# Shaping a nanobody against Stage VI sporulation protein F

The target is Stage VI sporulation protein F from Eubacteriales, possibly a single domain of it.

Target sequence: MNQKDFFSTPEFQKLHPVKKQIIQELVSNQETMSPETMLSKVMTINKELSKRNLNFSKEESSLLIQILKQSMSPSDQQKVDLLMGLFHR

Starting nanobody (VHH): QVQLVESGGGLVQAGGSLTLSCVASGRTSSIKIMGWFRQAPGKEREFVAAILWFFGMTNYADSVKGRFTISRDDAKNTVYLQMNSLKPEETAVYYCAAVAVDLSSPELDPTRYWGQGTQVTVSS

Structures and outcomes here are computed rather than measured, with effects on binding judged from the interfaces of predicted complexes. Numbering runs sequentially along each chain and follows no antibody scheme.

The starting nanobody sits on a mostly helical surface. Its I33, A50, L52 and P110 cover a hydrophobic patch formed by target L82, L83, M84, L86 and F87. In CDR2, W53, F54 and F55 extend across target L39, V42, M43, L64 and I65, while CDR3 places L103 among target E36, L39 and K79. Salt bridges join binder K32 to target E36 and binder D74 to target K47.

Each variant is compared with the parent sequence, meaning the best design so far. All substitutions are in the binder.

## 1. K32H, L52R, L103Y and L108M

The predicted interface after K32H, L52R, L103Y and L108M is much less stable, and the variant cannot be placed reliably. Together they remove the lysine that pairs with target E36, introduce a charge where leucine met target L83, M84 and F87, and alter CDR3 beside target K79. Any of these could contribute.

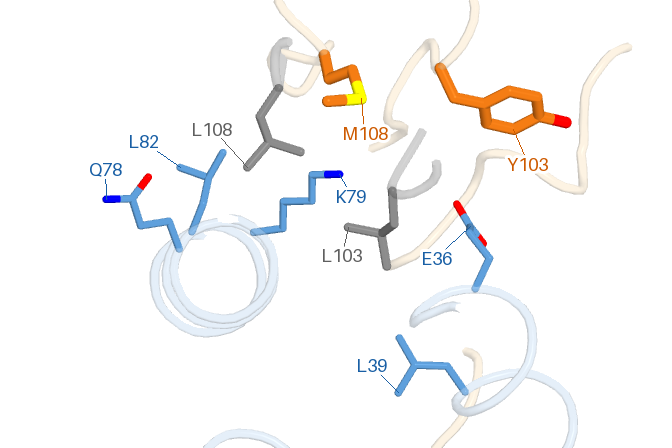
L103Y and L108M are laid onto the parent's pose near target E36, L39, K79 and L82, with old side chains gray, new ones orange and target residues blue. Here and below, any dashes link polar atoms that lie close in one sampled model; the description keeps to bonds found in a majority of the models.

## 2. P110E

The modelled complex bearing P110E is likely looser than with the parent sequence. This CDR3 proline rests against target L82 and L86. No dependable pose emerges for the variant, but a carboxylate would presumably be a poor partner for those leucines.

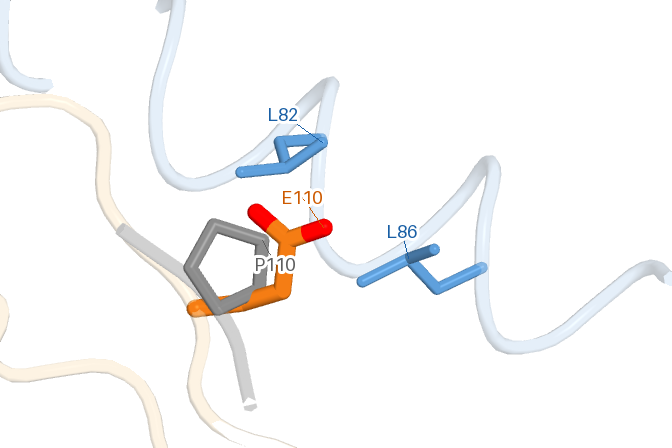
P110E is shown beside target L82 and L86.

## 3. F54L, F55W, L103P and L108Y

Computed against the parent sequence, F54L, F55W, L103P and L108Y are strongly negative for binding. The CDR2 phenylalanines cover hydrophobic target residues including L39, V42 and I65, while binder L103 makes backbone hydrogen bonds to target E36 and K79. Proline could disturb that backbone, but the uncertain pose and simultaneous changes leave the cause open.

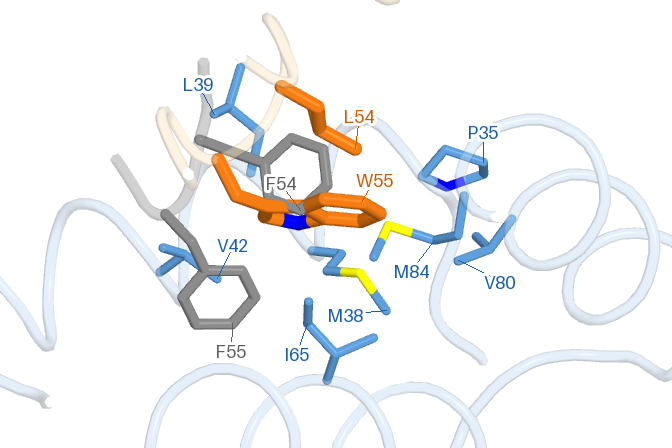
F55W and F54L appear with target residues including L39, V42, I65 and M84.

## 4. L52Q

After L52Q, the modelled interface is plausibly less stable. In CDR2, L52 nestles against target L83, M84 and F87. The glutamine's placement is unresolved, though burying its amide there would probably cost hydration without supplying a hydrogen-bond partner.

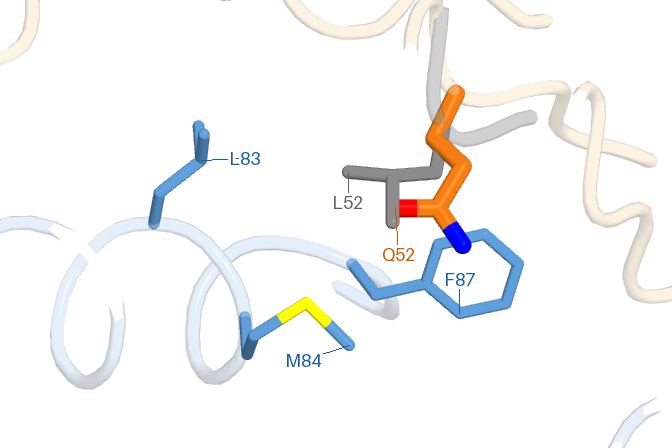
L52Q is shown with target L83, M84 and F87.

## 5. I33F

With I33F, predicted binding is likely no different from that of the parent sequence. Both side chains reach from CDR1 to target L83, L86 and F87. The site apparently accommodates a ring without offering it new partners, and I33 stays.

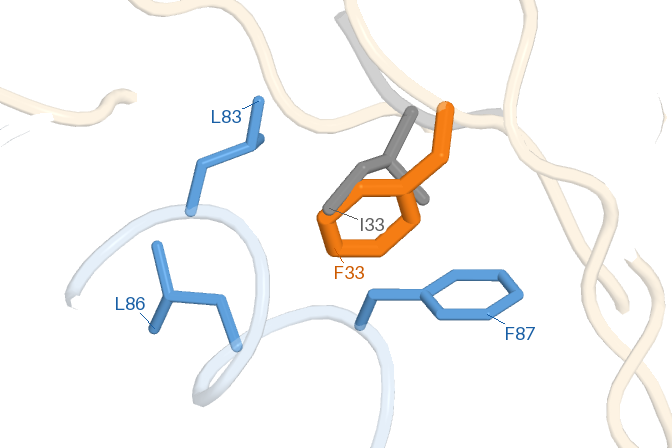
I33F appears beside target L83, L86 and F87.

## 6. S104P

The computed effect of S104P is strongly negative for binding. This CDR3 serine only grazes target E36 and K79, so its contacts do not explain why the variant lacks a credible pose. Proline restricts the backbone and removes its amide hydrogen, which may distort the loop next to binder L103.

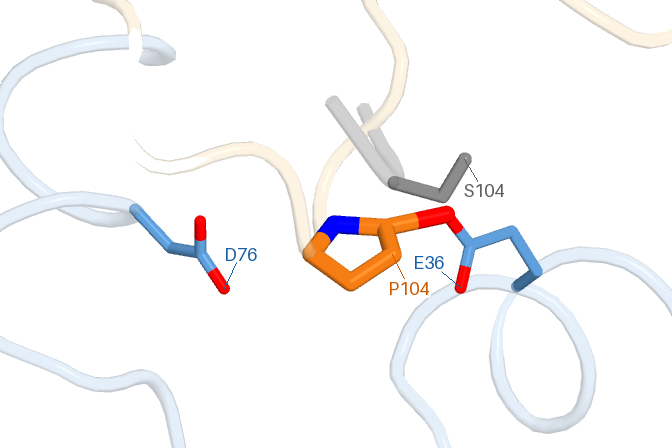
S104P is shown near target E36 and D76.

## 7. L52F

L52F gives an interface predicted to be much less stable. Leucine fits against target L83, M84 and F87, whereas the phenylalanine variant finds no convincing placement. Taken with L52Q, this suggests that the position needs the shape of leucine as well as its hydrophobicity.

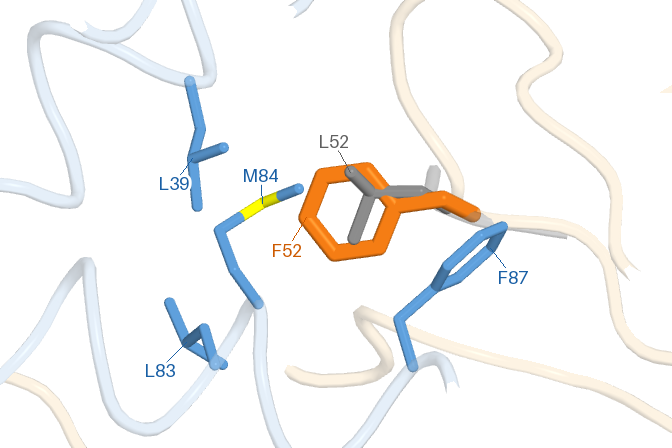
L52F appears among target L39, L83, M84 and F87.

## 8. F55L

The complex bearing F55L is predicted to be much tighter than with the parent sequence. This CDR2 leucine keeps the contacts with target V42, S61 and I65 but gives up L64, and the backbone hydrogen bond to target N46 passes from binder F54 to L55.

CDR3 adjusts too: V99 gains target L86, L108 loses target L82, and L103 loses its backbone bond to target K79. The smaller side chain may let the whole binder seat more comfortably. F55L is carried forward.

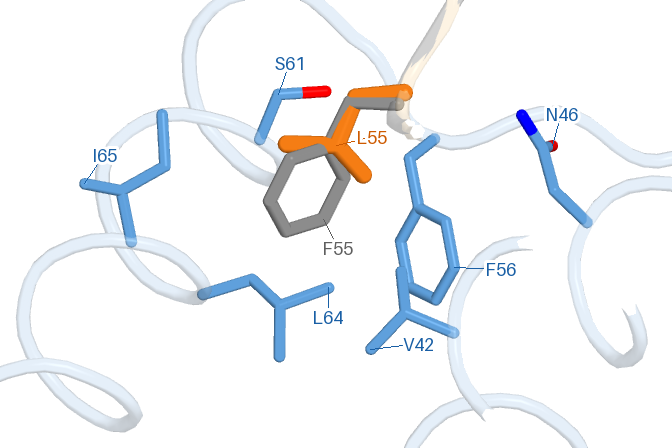
F55L is shown with target V42, N46, S61, L64 and I65.

## 9. P110T

Against the new parent sequence, P110T computes as negative for binding. Proline lies against target L86, which threonine hardly reaches, and binder V99 loses that leucine too. Contacts return elsewhere, with target K79, L82 and L83, but apparently do not compensate. As with P110E, poorer nonpolar coverage around target L86 is a reasonable explanation.

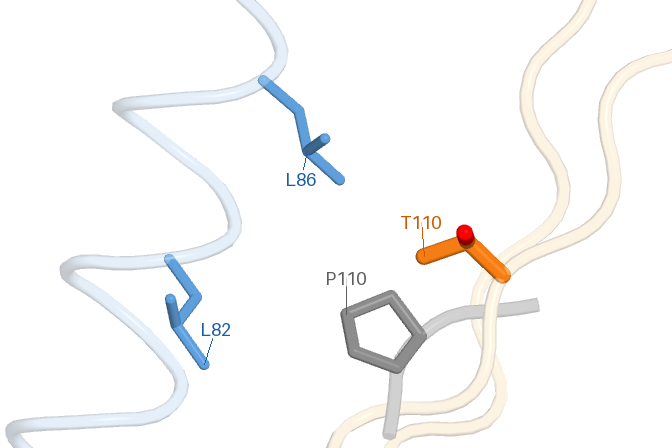
P110T appears beside target L82 and L86.

## 10. K32Y

The interface after K32Y is expected to be much less stable. This CDR1 lysine does two jobs, forming a salt bridge with target E36 and lying along target L39 and L83. The variant's pose is uncertain, but a rigid, neutral ring probably cannot replace a flexible chain with a charged tip.

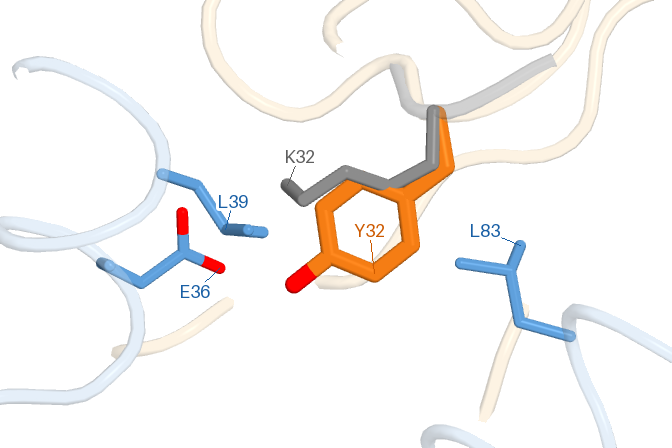
K32Y is laid onto the parent's pose beside target E36, L39 and L83.

## 11. L103F

With L103F, the modelled complex is likely tighter than with the parent sequence. The ring keeps leucine's contacts with target P35, E36, L39 and K79 and extends to D76 and V80, while binder V101 picks up target L83. Filling this space between helices more fully seems to outweigh the loss of a backbone hydrogen bond to target E36. L103F joins F55L in the parent sequence.

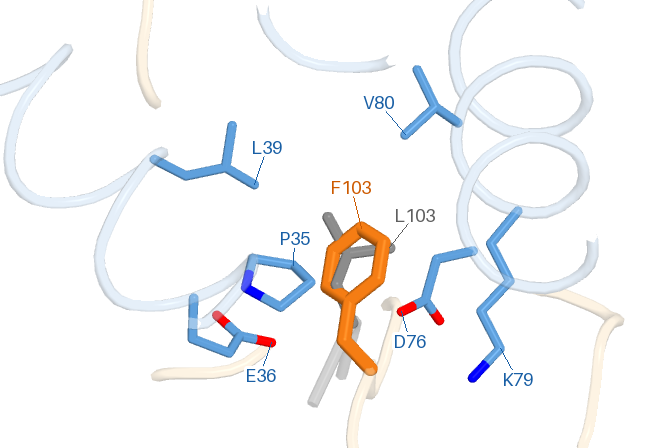
L103F is shown among target P35, E36, L39, D76, K79 and V80.

## 12. F103Y

The computed outcome of F103Y is strongly negative for binding, with no trustworthy placement on the target. Tyrosine adds only a hydroxyl, but phenylalanine is already surrounded by target residues including P35, L39 and V80. An oxygen at the ring's tip may clash or be buried without a partner.

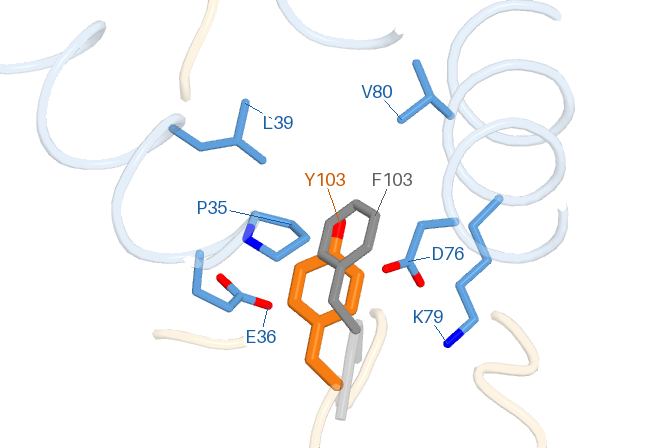
F103Y is laid onto the parent's pose among target P35, E36, L39, D76, K79 and V80.

## 13. W53L, L55N, F103L and R112Y

After W53L, L55N, F103L and R112Y, the predicted interface is much less stable. The set shrinks the side chain on target M43, puts an amide where leucine met target V42 and I65, and undoes L103F. Removing binder R112 might ease repulsion from target R89, but without a reliable pose or separate variants, any such benefit is hidden.

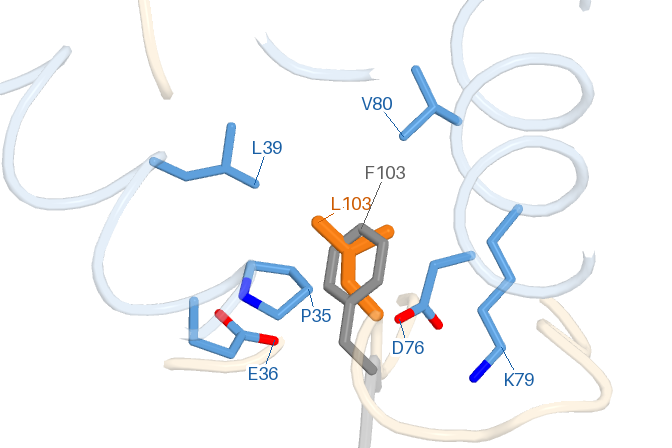
F103L is laid onto the parent's pose near target P35, E36, L39, D76, K79 and V80.

## 14. S29T, A50Y, F103L and P110V

The complex bearing S29T, A50Y, F103L and P110V is predicted to be much looser than with the parent sequence. Binder position 29 still makes no lasting contact, and Y50 meets target F87 as alanine did. L103 gains backbone hydrogen bonds but gives up target D76 and V80, V110 keeps target L86 but loses L82, and L55 loses its bond to target N46. Reversing L103F probably contributes, though its share is unknown.

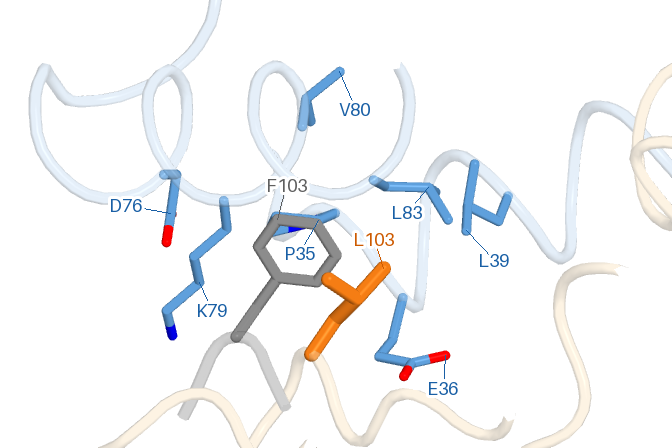
F103L appears with target residues including E36, L39, D76, K79 and V80.

## 15. V99G

Computed against the parent sequence, V99G is strongly negative for binding. This valine near the base of CDR3 touches target L86, and without it the binder has no well-defined pose. Glycine removes the nonpolar side chain and may also loosen the loop.

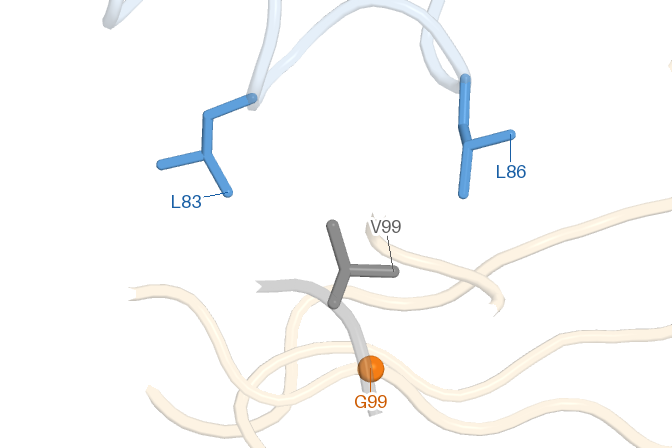
V99G is shown beside target L83 and L86.

## 16. I33F, L52R, F54L and E107R

With I33F, L52R, F54L and E107R, the modelled interface is much less stable and its geometry uncertain. In the parent, binder L52 meets target M84 and F87, F54 meets target L39, and E107 only brushes target K79. I33F alone was neutral earlier. The sensitivity of position 52 makes L52R a suspect, but this variant does not isolate it.

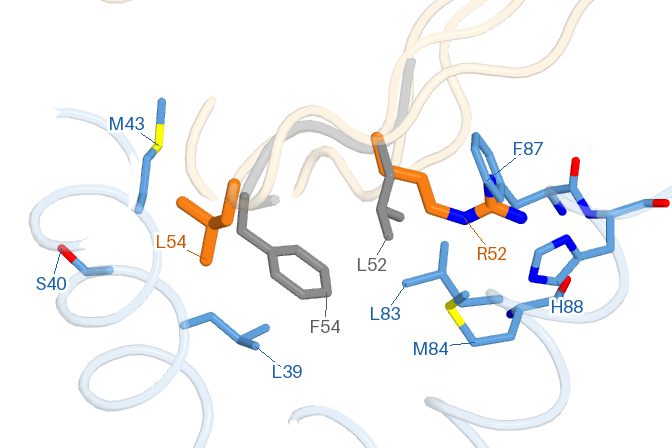
F54L and L52R are laid onto the parent's pose near target L39, M43, L83, M84 and F87.

## 17. S29Y, S30N, M57I and F103W

The predicted complex bearing S29Y, S30N, M57I and F103W is likely tighter than with the parent sequence. W103 keeps all of phenylalanine's neighbours and adds a hydrogen bond to target E36 and a backbone bond to target K79. In CDR1, Y29 and N30 skim target E36 where the serines had no steady contact, and in CDR2, I57 retains methionine's contacts with target K58, S61 and F87.

Binder L108 also reaches target Q78, and binder D102 no longer sits near the like charge of target E36. The indole's mix of bulk and hydrogen bonding is an appealing explanation, but the gain belongs to the whole set, and all four are kept.

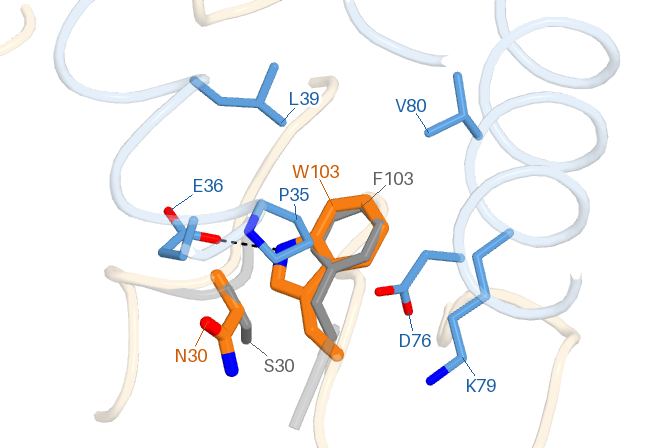
F103W and S30N are shown with target P35, E36, L39, D76, K79 and V80.

## What this target wants from a binder

The best design carries S29Y, S30N, F55L, M57I and L103W. Its interface is confidently modelled, and its predicted binding is far better than at the start.

Final sequence: QVQLVESGGGLVQAGGSLTLSCVASGRTYNIKIMGWFRQAPGKEREFVAAILWFLGITNYADSVKGRFTISRDDAKNTVYLQMNSLKPEETAVYYCAAVAVDWSSPELDPTRYWGQGTQVTVSS

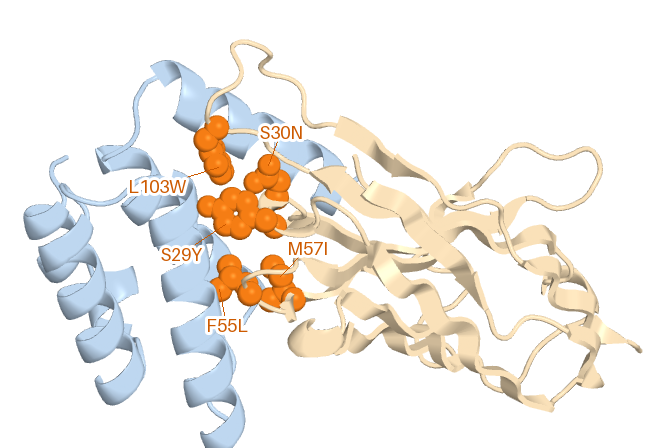
The final complex shows the target in pale blue and the binder in pale orange, with side chains that differ from the start as orange spheres.

The predictions favor closely fitted nonpolar cover over target L82, L83, M84, L86 and F87. On the binder, that means leucine at 52, valine at 99, proline at 110, and either isoleucine or phenylalanine at 33. Against target V42 and I65, they clearly prefer leucine to phenylalanine at binder position 55.

The site lined by target P35, L39, K79 and V80 favors an aromatic at binder position 103: phenylalanine, or tryptophan, which was tried only in combination. They also favor keeping binder K32 paired with target E36. The salt bridge from binder D74 to target K47 persists, but its importance is untested.

The binder changes to avoid, by these predictions, are glutamine or phenylalanine at 52, polar or acidic replacements at 110, tyrosine at 32 or 103, and glycine at 99 or proline at 104, either of which may upset the shape of CDR3.